# Nanobody contacts on the helical face of an EthD domain

An arginine stands among the helices of the target, an EthD domain-containing protein from Sulfuricaulis, and the starting nanobody meets it with a pair of aspartates. Every structure and binding outcome here comes from computation, not experiment.

Target sequence: MIRFINCVRRRADISSEEFRQFWNDPKFDALIGRVMTYTGATGHVKDLTLMVEANVLMREWRGGAALPFDGVLEYSWKNASQLHSVLNSEQCGVLMQAMLEYQKQFVDLEHSCAFFTEAKE

Starting nanobody: QVQLQESGGGLVQAGGSLRLSCAASGSISGIDIMGWYRQAPGKQREFVAISIDGVAIYAGSVKGRFTISRDNAKNTVYLQMNSLEPEDTAVYYCNVLSPSGNYWGQGTQVTVSA

Folding the sequences together gives this model.
Amino acid sequence: MIRFINCVRRRADISSEEFRQFWNDPKFDALIGRVMTYTGATGHVKDLTLMVEANVLMREWRGGAALPFDGVLEYSWKNASQLHSVLNSEQCGVLMQAMLEYQKQFVDLEHSCAFFTEAKE
Amino acid sequence: QVQLQESGGGLVQAGGSLRLSCAASGSISGIDIMGWYRQAPGKQREFVAISIDGVAIYAGSVKGRFTISRDNAKNTVYLQMNSLEPEDTAVYYCNVLSPSGNYWGQGTQVTVSA
Repeated sequence: MIRFINCVRRRADISSEEFRQFWNDPKFDALIGRVMTYTGATGHVKDLTLMVEANVLMREWRGGAALPFDGVLEYSWKNASQLHSVLNSEQCGVLMQAMLEYQKQFVDLEHSCAFFTEAKE
Repeated sequence: QVQLQESGGGLVQAGGSLRLSCAASGSISGIDIMGWYRQAPGKQREFVAISIDGVAIYAGSVKGRFTISRDNAKNTVYLQMNSLEPEDTAVYYCNVLSPSGNYWGQGTQVTVSA
């Protein structure tokens, strides 16, 4: 199984409440649904980071200085044999531009990251 | 095959308004997303707006000034452009997406004079 992991940081000029409004907005869900349709993804997960003291405890236990991301978006493909071709398609490019323009309103793209992973089931 | 015909472009003074239309014809079953892009001379084509499931998404530069709307009975998408600025000068392209294809119109020129 191939997964795409998009870890996002909130823009400095956007409050946590405003970030949650963009994250939970039906516009975001509509874009996610279309990415799934046009790429053939069979699953997605949208995680919103909890604002809890346990995050501080976990960071202290691990000895790291990095703050948690504000949210994580994941797509999953059971069969990714055509994924490279699909991701390079003009249709996907049009959708990714729309997703980028939506995320720019609340995501600090420079300090966010995205990557592909291989997952064992 | 989907054919797209834009109309409504022209010359307008800053602060003015224009309404673009784009009618889709041909193999129109399965049309999913309709939208607008623009390209200024010497620049890459950029996103303006799309309509998905009755929900509109806008580029930050046009939010609050432009409104996308869609008449599904006519397979037509509109772009109402208010408070136009010289920076809005571009060729505006209609775009249609379906799972089977990505279709573009020929473009319509919008010129905003100071």

Numbering is sequential along each chain and follows no antibody scheme. Positions always refer to the binder. Each candidate is built from and compared with the template, the best design so far.

## CDR1 and the surroundings of target R34

The first candidate replaces I with K at position 33 and D with V at position 53. The isoleucine rests against target R34, and the aspartate forms a salt bridge with it. In the prediction, this pair is a large step backward, and no reliable complex emerges. Adding a positive charge near the arginine and removing a negative one could each be responsible.

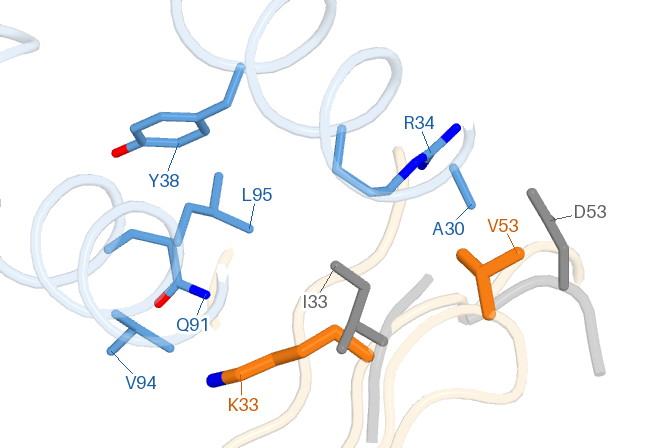
I to K at position 33 and D to V at position 53 near target R34 and Y38, with old side chains gray, new ones orange and target residues blue. Only one of the repeated predictions is pictured each time, with dashes for its possible hydrogen bonds; the text counts only contacts that most of the models share.

The next replacements are D to H at position 32 and A to W at position 56. The aspartate makes a salt bridge with target R34 and a hydrogen bond to Y38, while the alanine only grazes target K27. The variant is predicted to bind far less avidly than the template and cannot be placed with confidence. The missing carboxylate is a plausible cause, although the bulky tryptophan may contribute.

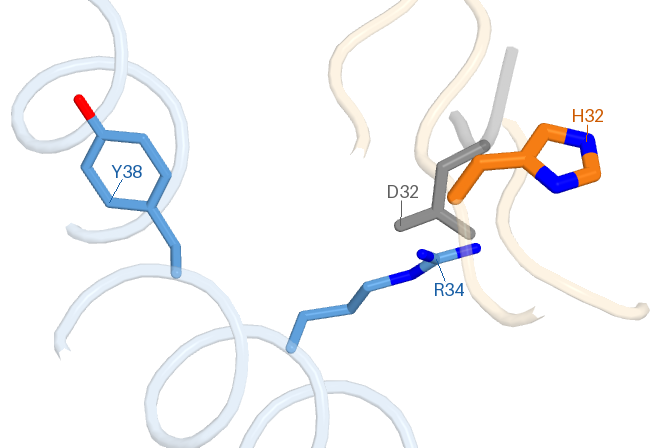
D to H at position 32, with target R34 and Y38.

Another candidate combines I to L at position 33, beside target R34, with P to E at position 99, which brushes target Y38 and Q91. The combination seems to hurt predicted binding severely, leaving no dependable binding geometry. The altered branching and the new charge in CDR3 cannot be judged separately.

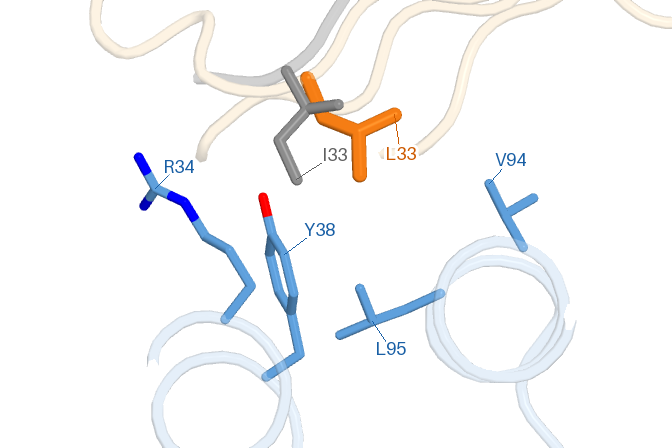
I to L at position 33, with target R34, Y38, V94 and L95.

I to M at position 33 changes the same neighbor of target R34 on its own. This replacement disfavors binding in the model. Methionine reaches target L95 instead, and binder D32 and I57 gain contacts, but binder Y37, L97 and W104 all lose their hold on target V94. Isoleucine's compact, branched shape may seat the binder better.

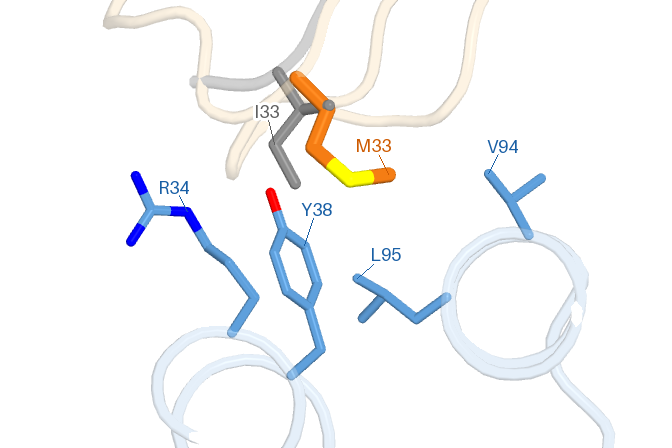
I to M at position 33, with target R34, Y38, V94 and L95.

## CDR2 and CDR3 against the helices

I to S at position 52 alters a side chain that lies against target A30 and R34. The mutant looks like a major setback in the prediction, with no trustworthy placement. Serine is probably too small and polar to cover the alanine and the hydrocarbon stem of the arginine.

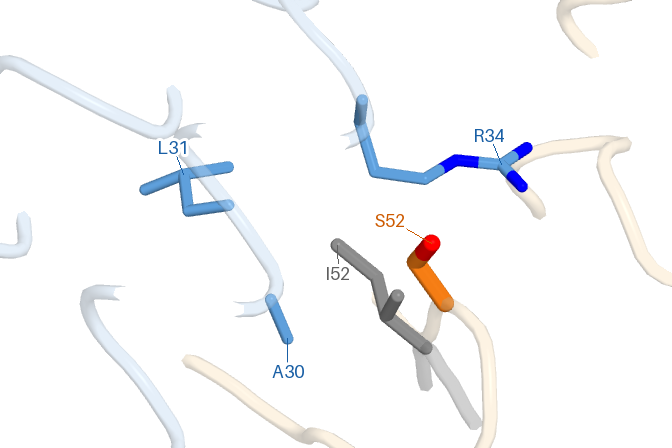
I to S at position 52, with target A30, L31 and R34.

I to Q at position 52 puts a longer side chain at the same contact with target A30 and R34. This variant is expected to bind much more weakly than the template, and its position is again unresolved. Since length does not rescue a polar residue, the site probably needs a nonpolar one.

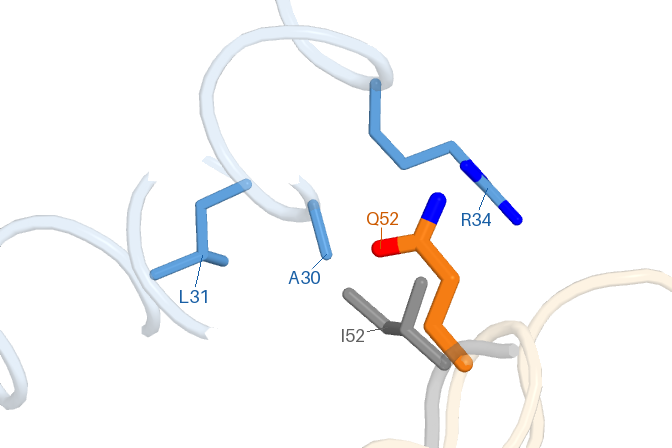
I to Q at position 52, laid onto the template's pose, with target A30, L31 and R34.

I to L at position 52, against target A30 and R34, is next paired with L to Q at position 97, which contacts target Y38, Q91, V94 and L95. Predicted binding suffers greatly, and no credible complex forms. An amide may suit that largely hydrophobic patch poorly, but leucine could also misfit at position 52.

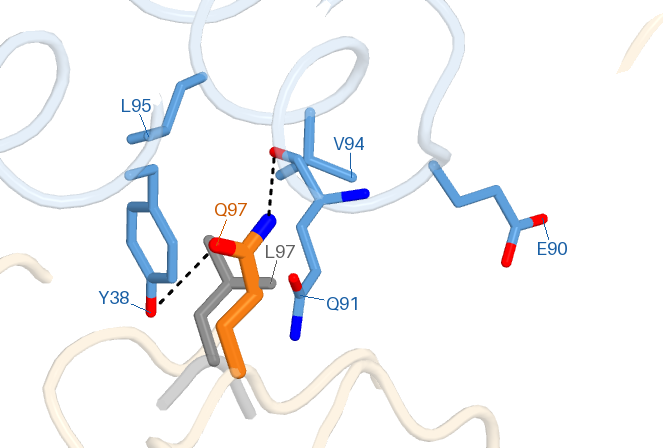
L to Q at position 97, with target Y38, Q91, V94 and L95.

The following candidate carries A to P at position 56, at the fringe of target K27, and S to G at position 100, which has no steady target contact. Together they have a neutral influence on modelled binding. Both residues stay peripheral, which probably explains the tolerance. Elsewhere, the binder gains contacts with target Q97 and Y102, while binder L97 loses target L95.

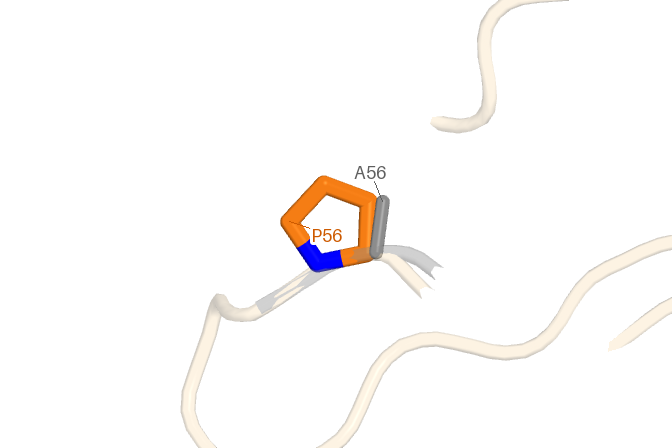
A to P at position 56, with no target residue close enough to draw.

I to V at position 52 and L to W at position 97 change the contacts with target A30 and R34 and with the target patch around Y38 and V94. By prediction, the mutant is much worse. The binder adopts a different pose, with valine touching only target A30 and tryptophan lying against target K27, L31, A98 and Y102. The indole may be too large for the original pocket, though its effect is not isolated.

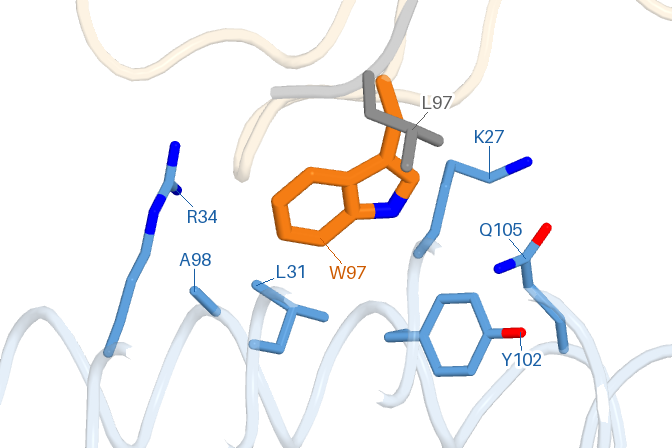
L to W at position 97, with the old binder laid onto the new pose, near target K27, L31, A98 and Y102.

I to D at position 57 replaces a residue resting on target K27 and L31. The variant is predicted to bind far less well and yields no reliable arrangement. Burying a carboxylate against leucine probably costs more than the nearby lysine can repay.

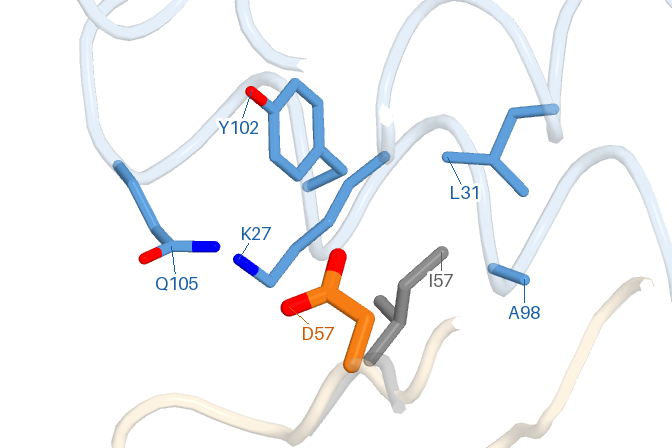
I to D at position 57, laid onto the template's pose, with target K27, L31, A98 and Y102.

## Around target V94 and Y38

N to F at position 95 changes a CDR3 residue that only skims target V94. The replacement seems to help predicted binding, and this candidate becomes the template. Phenylalanine sits against the valine, probably a better nonpolar partner than the amide. Binder D32, I57 and G60 gain contacts with target Y38, A98 and E101, respectively, while binder I52, L97 and W104 lose those with A30, L95 and V94.

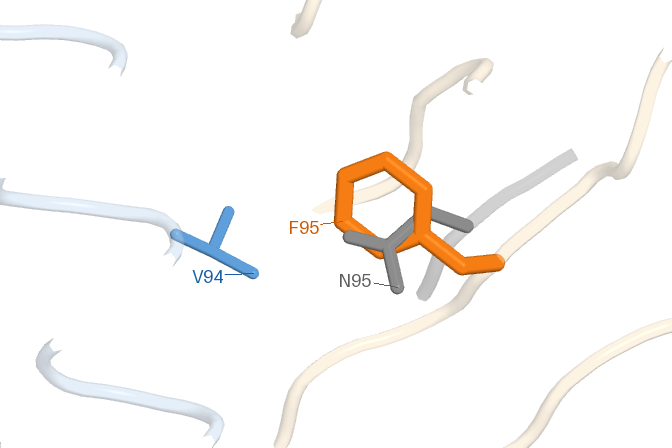
N to F at position 95, with target V94.

D to Y at position 32 exchanges the aspartate that engages target R34 and Y38. It strongly disfavors binding in the model, which finds no convincing placement. Tyrosine can form hydrogen bonds but cannot supply the salt bridge, a likely reason for the loss.

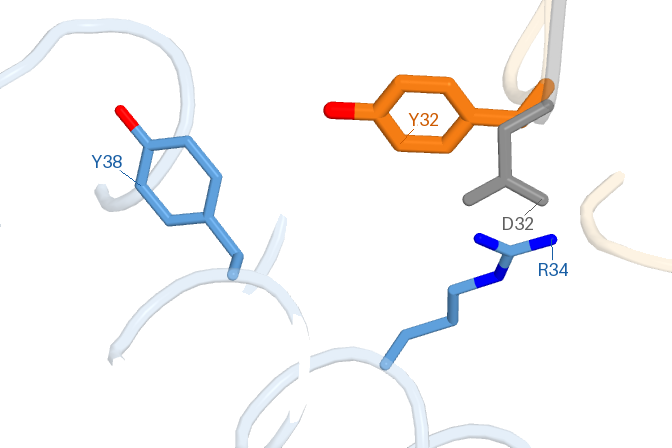
D to Y at position 32, with target R34 and Y38.

P to L at position 99 alters a residue in marginal contact with target Y38 and Q91. The prediction shows essentially no difference, so proline stays. Leucine does settle against target Y38, but extra contact at this edge apparently adds little.

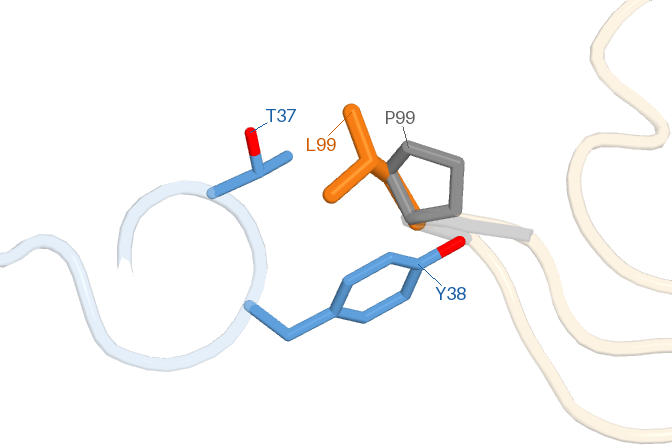
P to L at position 99, with target T37 and Y38.

D to F at position 32 returns to the partner of target R34 and Y38. The variant is expected to bind far less avidly than the template and has no well-defined pose. Histidine, tyrosine and phenylalanine all share this result, suggesting a need for negative charge, small size or both.

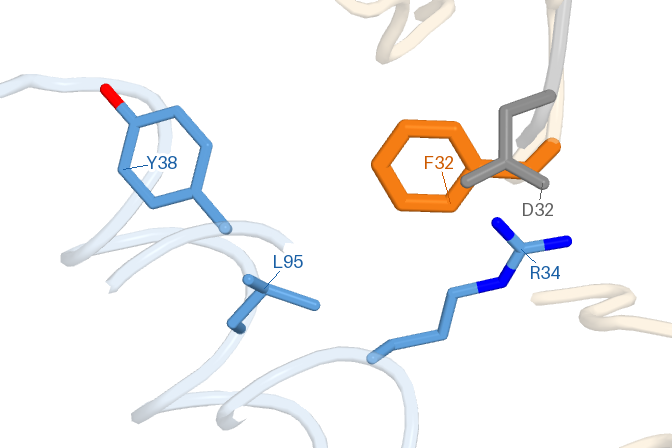
D to F at position 32, with target R34, Y38 and L95.

## The rim of the interface

One candidate joins A to R at position 59, just within reach of target E101, with N to D at position 102, which hydrogen-bonds to target E90 and Q91. The pair appears to damage predicted binding badly. Arginine contacts target E101, but the aspartate loses the hydrogen bonds and puts a negative charge beside target E90. Binder D32 also loses target Y38. Repulsion is a reasonable explanation, though the arginine may share the blame.

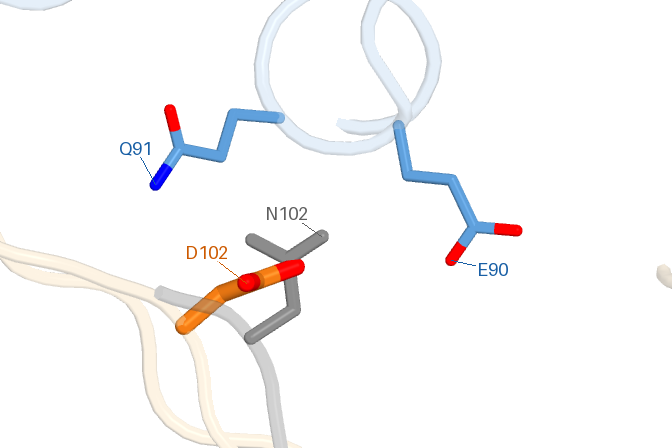
N to D at position 102, with target E90 and Q91.

S to F at position 98 changes a residue that lightly touches target Y38 and Q91 in the template. This replacement favors modelled binding and is carried forward. The ring itself makes little contact, so the benefit may come from a shift in the loop. Binder I33 now meets target Y38, the backbone of binder L97 hydrogen-bonds to that tyrosine, and binder P99 reaches target T37. Some contact with target E90 and Q91 is lost.

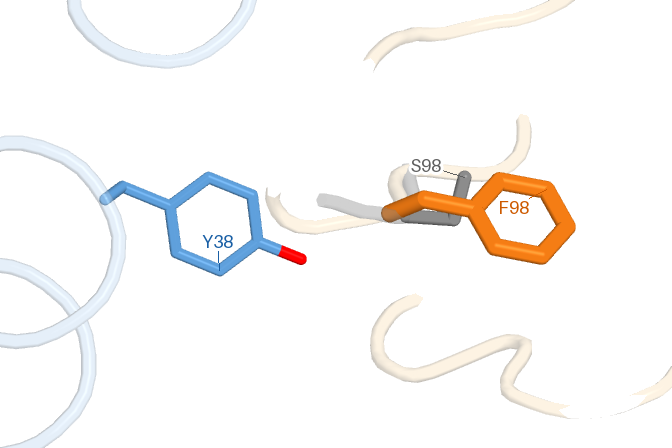
S to F at position 98, with target Y38.

V to Y at position 55 and F to L at position 95 replace residues lying against target K27 and V94, respectively. The mutant looks like an improvement in the prediction and becomes the template. Tyrosine spreads across target P26, K27 and A30, while leucine keeps the contact with V94. Binder I52 gains target A30 and L31, and the backbone of binder A56 hydrogen-bonds to target K27, although binder I33 loses its contacts and binder L97 its hydrogen bond. Broader coverage of the helix may explain the gain, but neither replacement is tested alone.

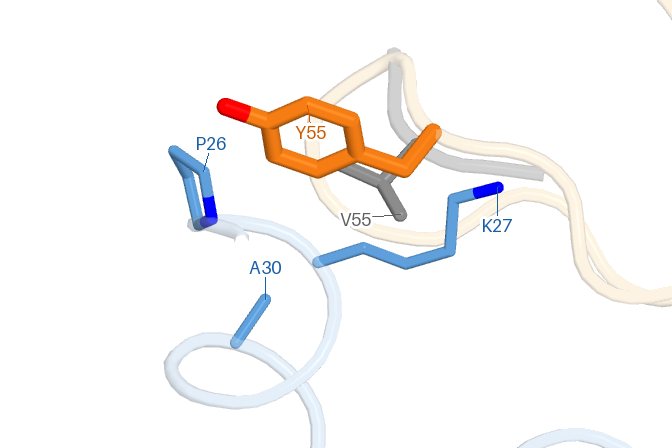
V to Y at position 55, with target P26, K27 and A30.

## The resulting design

The best design carries V to Y at position 55, N to L at position 95 and S to F at position 98. It is predicted to bind far better than the starting nanobody, with a confidently modelled interface.

Final sequence: QVQLQESGGGLVQAGGSLRLSCAASGSISGIDIMGWYRQAPGKQREFVAISIDGYAIYAGSVKGRFTISRDNAKNTVYLQMNSLEPEDTAVYYCLVLFPSGNYWGQGTQVTVSA

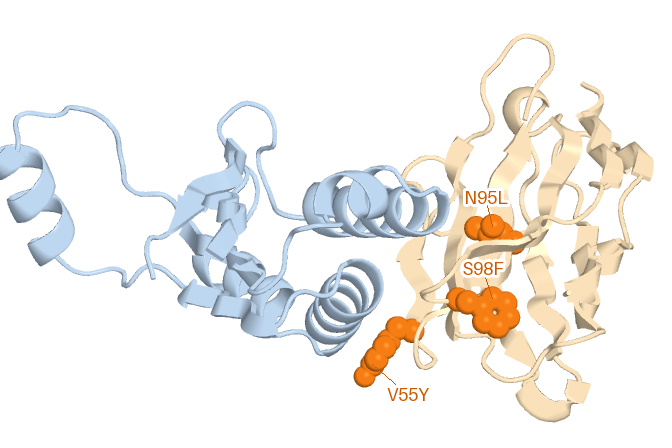
The whole final complex, with the target pale blue, the binder pale orange and side chains that differ from the start as orange spheres.

## What the target wants

The predictions favor aspartates facing target R34, with the evidence clearest at position 32 and only indirect at position 53. Around them, they favor isoleucine at positions 33, 52 and 57, the latter two covering the target helix from K27 to R34. Target V94 suits a nonpolar residue at position 95, either phenylalanine or leucine, alongside leucine at position 97. Phenylalanine is favored at position 98, as is tyrosine at position 55 in combination with leucine at 95. Asparagine at position 102 offers target E90 a neutral hydrogen-bond partner.

The predictions argue against aromatic residues at position 32, methionine at 33, and polar or charged residues at 52 and 57. With less certainty, because these replacements come in pairs, they also discourage glutamine or tryptophan at position 97 and a negative charge beside target E90.